Side-chain replacements in a minibinder against Kbp

The target was the bacterial potassium binding protein Kbp.

Target sequence: MGLLSFIKEAGEKLLGHADAQAAEDPNAANQTAADAIKNYINTQGLDTSNLTVAFDGASRTVTLSGSVPDLDTKAKVKVAAGNVQGVAGVNDDDLQPDDPEVQYHDVKPGDTLSAIAKEVYGDANKYPVIFEANKPMLSSPDRIYPGQKLVIPPQS

Starting binder sequence: SPNSPYTKKEREAIRDHVKPQVKFHKIAYKLRMKNALKRGNLKGARRLAKLFRDIMREIRRLARKEL

In silico complex, binder last:
Amino acid sequence: MGLLSFIKEAGEKLLGHADAQAAEDPNAANQTAADAIKNYINTQGLDTSNLTVAFDGASRTVTLSGSVPDLDTKAKVKVAAGNVQGVAGVNDDDLQPDDPEVQYHDVKPGDTLSAIAKEVYGDANKYPVIFEANKPMLSSPDRIYPGQKLVIPPQS
Amino acid sequence: SPNSPYTKKEREAIRDHVKPQVKFHKIAYKLRMKNALKRGNLKGARRLAKLFRDIMREIRRLARKEL
């Protein structure tokens, strides 16, 4: 088993109630996971001051509610939550502001932002659009990893 | 690592990702341990401590191998 697969499995065990079994109150376990997920989002440099995070260990789904400052932050927070190892899904239906459906891309082994931009926009030179949409979680355009989720902004 | 399945840039990105994920694992572990101890669940606390220790050991082993 490889490193990234193992970290995902470890996250599932620490977040999910399956390894916690019935020994812990499921509500307490879910709150613990939600607190840890909110902390992780904050460590990515995103404004979480009015963000509410809930987690359901059975479905491994994060629910985001409350508010964030703008649509760019909403997209970044959704992707940050989705990149937590052990999270299977993110529901942000109740998170303000309301937005159109945001697209994102799962990084494949060997991908570059240029190759992704070619795939999603038909133009490798548009990779800076992807980089800006994923700052500050991305520190530079060449620091992406397999399985990472990236915000893909719509073309104008 | 010479046997890494990742490029040099991928290895750098993975290191940047692994550090906050380990921090996330530590926070989750500490909160679960606190709850187990508050309930007097000493068997559960020992299992959780072993689980977390085994997770950290394996992450370090795989990181040395792949990064």

All structures and changes in binding described here were predicted, not measured.

The first design replaced H with F at binder position 25, and predicted binding was essentially unchanged. The histidine, in helix 1, lay against target I7 and L14, and phenylalanine also reached A10, G11 and Q85. That mostly nonpolar patch seemed suited to a phenyl ring, but the wider contact brought no clear gain, and the starting binder remained the current lead.

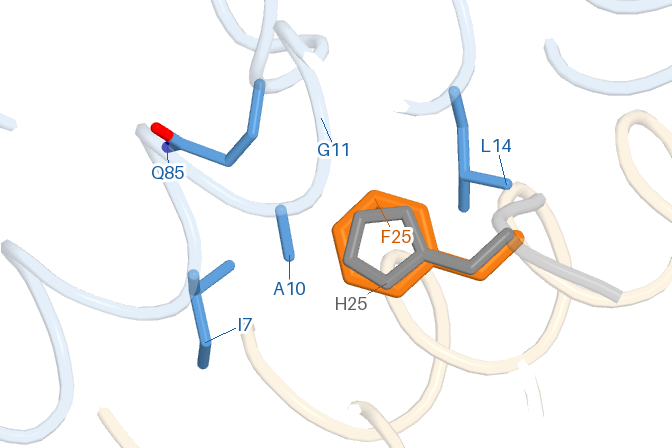
H to F at position 25 near target I7, A10, G11, L14 and Q85, with the old side chain gray, the new one orange and target residues blue. The close-ups each come from a single predicted structure, whose polar contacts are dashed; the description keeps to bonds found in a majority of the models.

N to E at position 35 also left predicted binding about level and was not kept. This helix 1 asparagine only grazed target A28. Glutamate made fuller contact but put a negative charge near target D25, so the two effects may have cancelled.

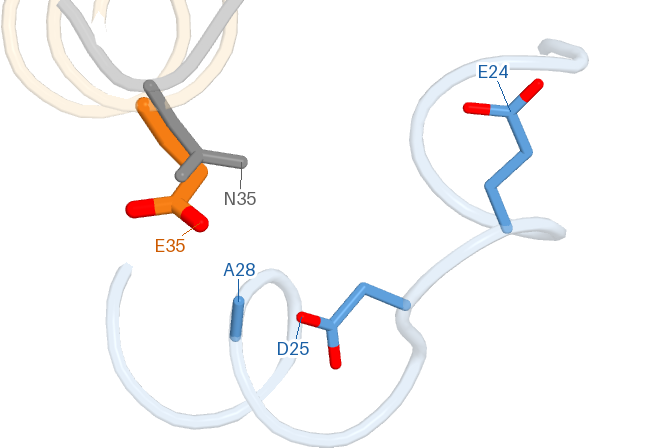
N to E at position 35, with target E24, D25 and A28.

Pairing I to M at position 59 with L to D at position 67 reduced predicted binding. In helix 2, methionine kept the isoleucine's contact with target I7 but lost F6, while the terminal aspartate let go of target L3. Either loss of hydrophobic contact could have been responsible, and both replacements were dropped.

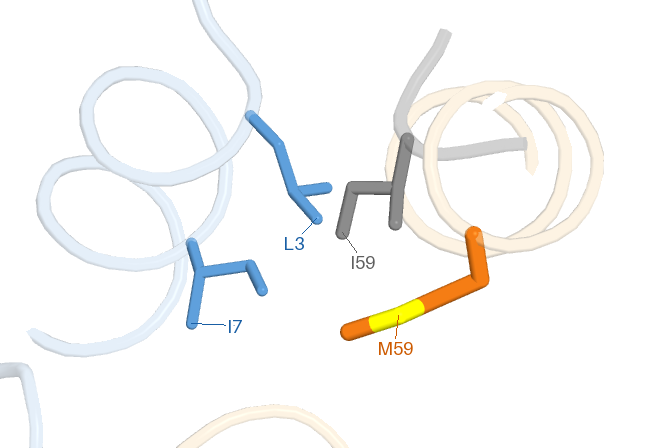
I to M at position 59, with the old binder overlaid on the new pose beside target L3 and I7.

The next design combined A to S at position 13, H to F at position 17 and V to T at position 18, all in helix 1. Predicted binding fell. Serine added a hydrogen bond to the backbone of target I144. Phenylalanine reached target L4 but could not make the histidine's hydrogen bonds to Q85 and Y145, and threonine lost target L3. The losses plausibly outweighed the gains, and the current lead stood.

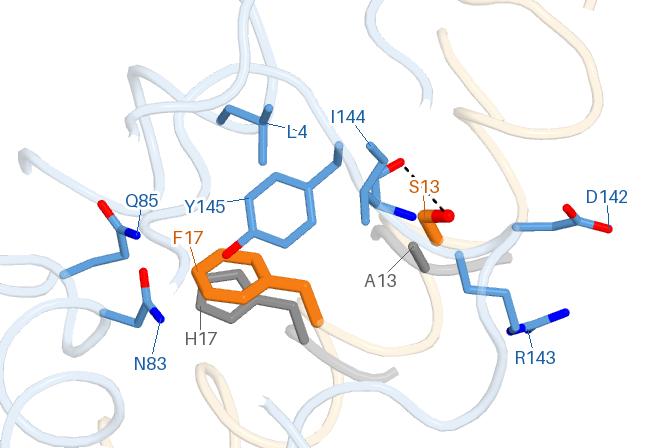
H to F at position 17 and A to S at position 13, near target L4, Q85, I144 and Y145.

With I to W at position 14, P to M at position 20 and Q to H at position 21, predicted binding was greatly reduced. Tryptophan touched target L4 and Y145 as isoleucine had, and methionine only brushed target Y40 and Q44. Histidine stayed beside target I7 but lacked the glutamine's hydrogen bonds to Y40 and the Q85 backbone, a possible cause that was not tested alone. None of these helix 1 replacements was kept.

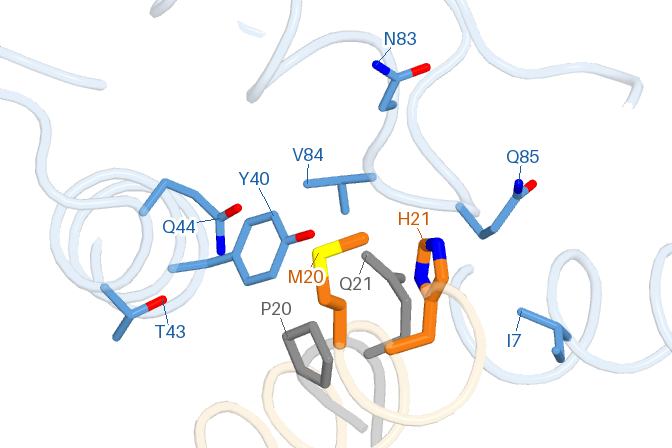
Q to H at position 21 and P to M at position 20, near target I7, Y40, Q44 and Q85.

F to Y at position 24, R to K at position 32 and L to I at position 51 together reduced predicted binding and were discarded. In helix 1, tyrosine brought a hydroxyl into the hydrophobic site formed by target L15, A36, I37, Y40 and V84, and lost I37. Lysine traded the arginine's hydrogen bond to the target K13 backbone for a salt bridge with D19. In helix 2, isoleucine lost what little target contact the leucine had.

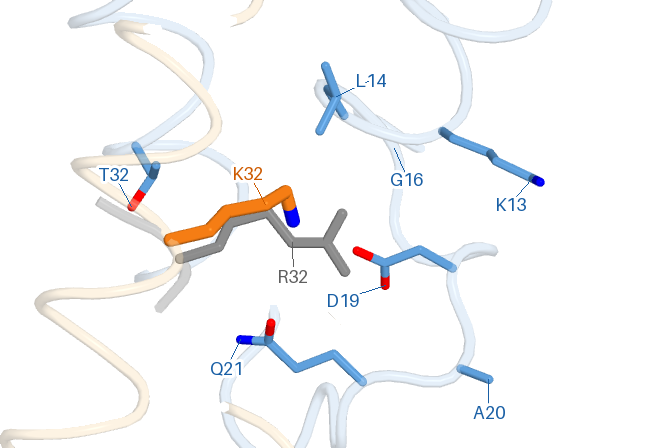
R to K at position 32, with target K13, L14, D19 and A20.

P to R at position 20, on its own, improved predicted binding and gave a new current lead. Proline had rested against target Y40. Arginine kept that contact, extended to target M137 and hydrogen bonded to the backbones of P136 and M137. Its reach and hydrogen bond donors probably helped, and removing a proline may also have steadied helix 1.

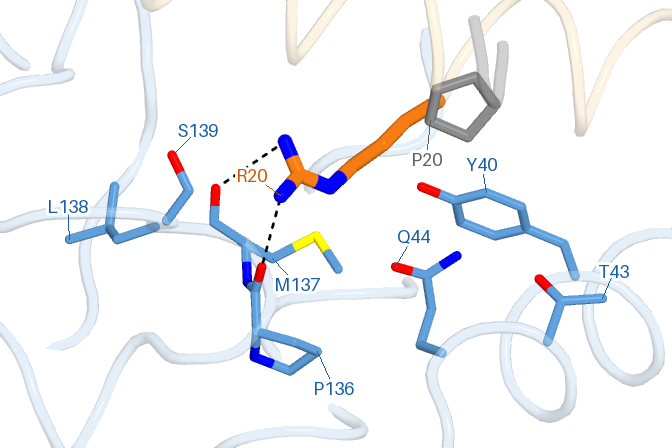
P to R at position 20, with target Y40, P136 and M137.

On that background came Q to H at position 21, L to V at position 62 and E to F at position 66. Predicted binding dropped sharply, so the current lead stayed. Histidine lost the glutamine's hydrogen bonds to the target backbone at N83 and Q85. In helix 2, the shorter valine no longer reached target F6, and phenylalanine gave up the glutamate's hydrogen bond to the target L3 backbone. Both helices thus lost contacts at once.

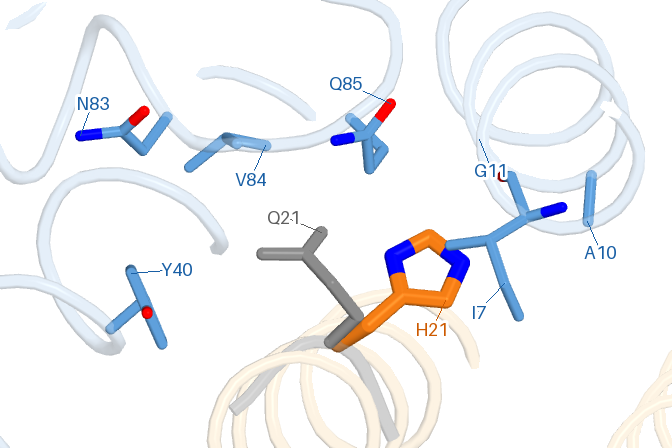
Q to H at position 21, with target I7, N83, V84 and Q85.

After E to L at position 10, A to N at position 36 and E to W at position 66, predicted binding was about the same. Leucine exchanged contacts with target G110 and P146 for Y145, asparagine skimmed target Q21, and tryptophan hardly met target L3. Both glutamates' hydrogen bonds to the target backbone disappeared, suggesting that neither was essential. The replacements were not carried forward.

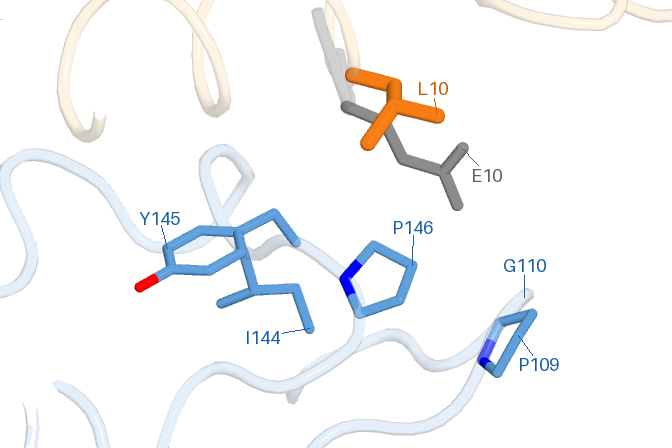
E to L at position 10, with target G110, Y145 and P146.

R to S at position 20 with L to F at position 51 improved predicted binding, and this design became the current lead. Serine gave up target P136 and M137 but hydrogen bonded to Y40, as binder Q21 now did again. In helix 2, where leucine had touched only target K13, the larger ring covered K13, L14 and Q21 of the target. Either replacement could have contributed.

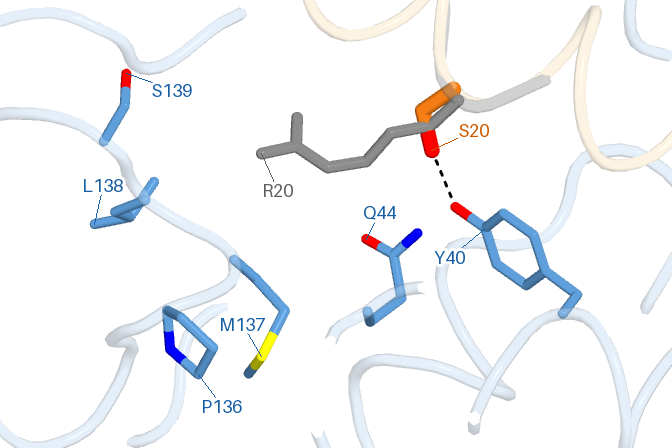
R to S at position 20, with target Y40, P136 and M137.

The reversal S to R at position 20 left predicted binding essentially unchanged, so serine stayed. Arginine regained target M137 and the P136 backbone, while the hydrogen bonds to target Y40 went. The two residues looked interchangeable here, which pointed to binder F51 as the likelier source of the preceding gain.

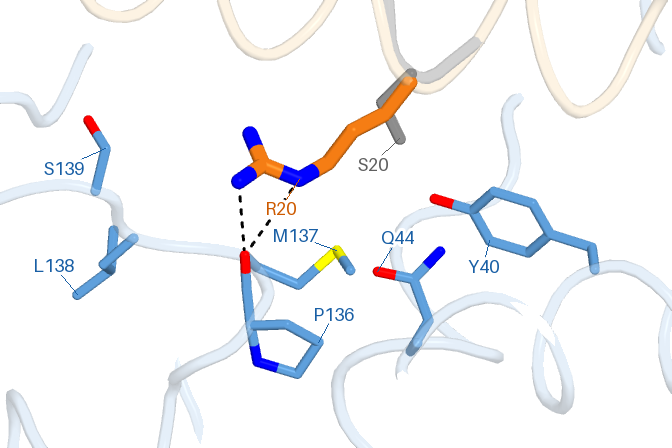
S to R at position 20, with target Y40, P136 and M137.

Next were Q to D at position 21, I to E at position 55 and L to V at position 67. Predicted binding was reduced, and the current lead held. Aspartate, shorter and lacking an amide donor, lost the hydrogen bonds to target Y40 and Q85. Glutamate placed a charge against nonpolar target F6 and A10 and lost L14. Valine still touched target L3, making it the least likely cause.

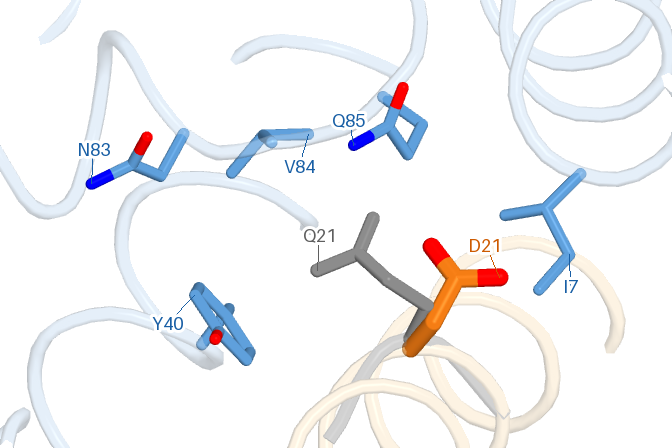
Q to D at position 21, with target I7, Y40 and Q85.

A design with S to R at position 20, H to F at position 25 and F to L at position 51 improved predicted binding and took over as the current lead. Arginine lay along target Y40 and M137 and hydrogen bonded to Q44 and the P136 backbone. Phenylalanine added target A10, G11 and Q85 to the histidine's contacts, while leucine drew back to target K13 alone. Only binder F25 distinguished this design from the earlier lead carrying R20 and L51. Since it had been neutral in the starting binder, its benefit apparently depended on the residue at position 20, for reasons the contacts did not settle.

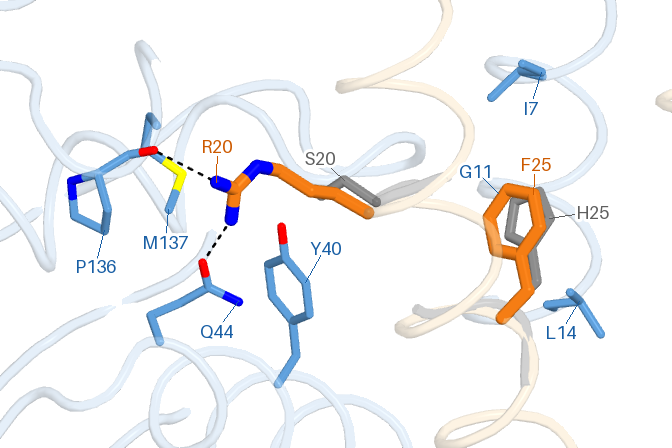
H to F at position 25 and S to R at position 20, near target I7, L14, Y40, Q44 and P136.

A to S at position 13, H to F at position 17 and I to T at position 59 lowered predicted binding and were set aside. Serine again bonded to the target I144 backbone, and phenylalanine again swapped hydrogen bonds to target Q85 and Y145 for nonpolar contact. The smaller, more polar threonine lost target F6. Binder E12 also lost its salt bridge to target R143, so several causes were possible.

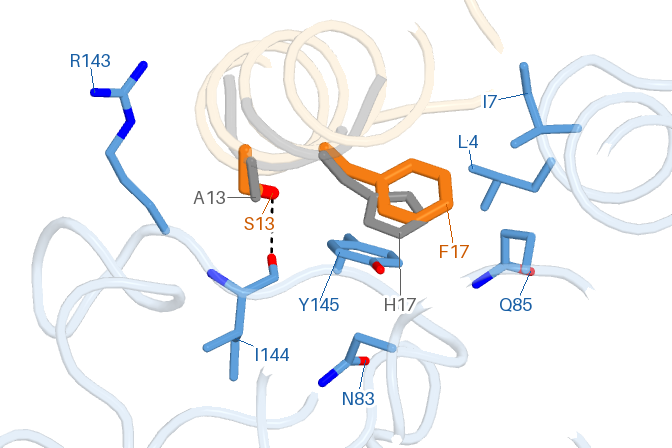
H to F at position 17 and A to S at position 13, near target L4, I7, Q85, I144 and Y145.

With H to M at position 17, L to Y at position 31 and L to V at position 67, predicted binding held roughly steady, and the current lead was retained. Methionine touched target I7 and Y145 without the histidine's hydrogen bonds. Tyrosine, in helix 1, kept target D35 and A36 and added a hydrogen bond to N39, perhaps compensating. Valine preserved the contact with target L3.

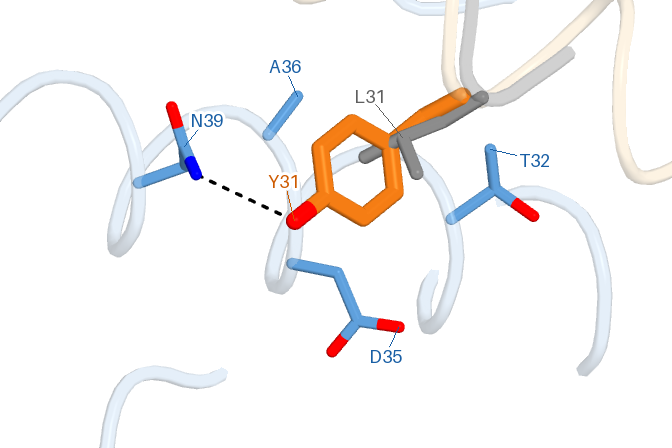
L to Y at position 31, with target T32, D35, A36 and N39.

Combining H to F at position 17, Q to N at position 21 and A to V at position 28 reduced predicted binding. Valine, in helix 1, fitted against target L14 and L15, where alanine had made little contact. However, phenylalanine removed the histidine's hydrogen bonds, and asparagine lost those to the target backbone at N83 and Q85, probably because its amide sat one carbon short.

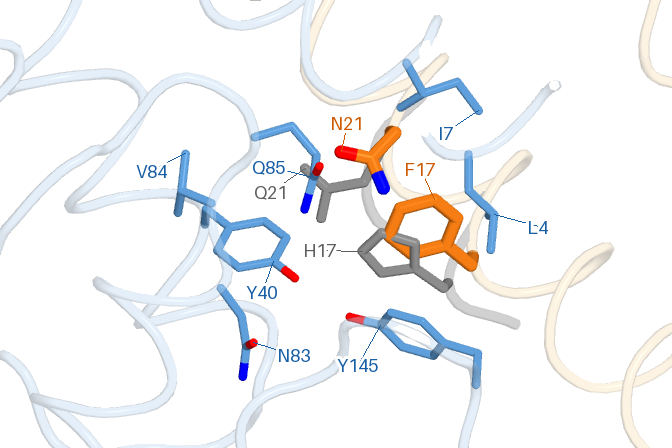
H to F at position 17 and Q to N at position 21, near target I7, N83, Q85 and Y145.

The best design overall differed from the start only by P to R at position 20 and H to F at position 25, and its predicted binding was greatly improved.

Final binder sequence: SPNSPYTKKEREAIRDHVKRQVKFFKIAYKLRMKNALKRGNLKGARRLAKLFRDIMREIRRLARKEL

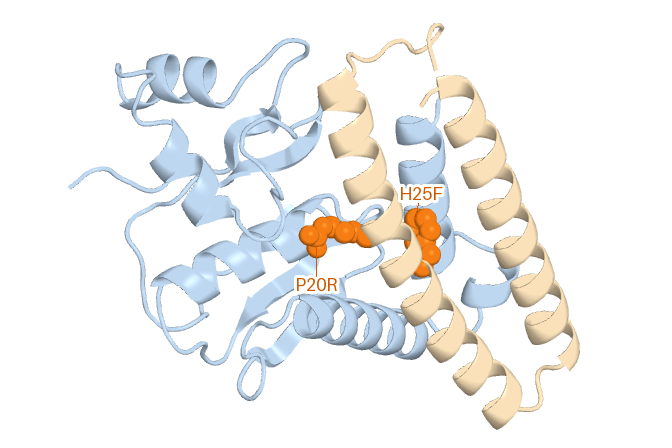
The final complex, with the target pale blue, the binder pale orange and the changed side chains, R20 and F25, as orange spheres.

Taken together, the predictions favored a hydrophobic face with well-placed polar groups beside it. Binder F24 filled the site around target I37 and V84, while binder F25, I55, I59 and L62 covered the target's N-terminal helix, with leucine or valine at position 67 meeting target L3. Position 20 favored arginine over proline, particularly alongside F25, although serine did as well when binder F51 was present. Glutamine was preferred at position 21, where it reached the target backbone, and histidine at position 17 bridged target Q85 and Y145, though methionine was tolerated in one combination. Binder K9, E12 and D16 formed salt bridges with target D142 and R143 but were never varied.

The predictions disfavored designs with histidine, aspartate or asparagine at position 21, phenylalanine at position 17, polar groups on the hydrophobic face, or helix 2 side chains that lost target F6. Each of these warnings came from combined replacements, with the recurring losses at position 21 giving the strongest pattern.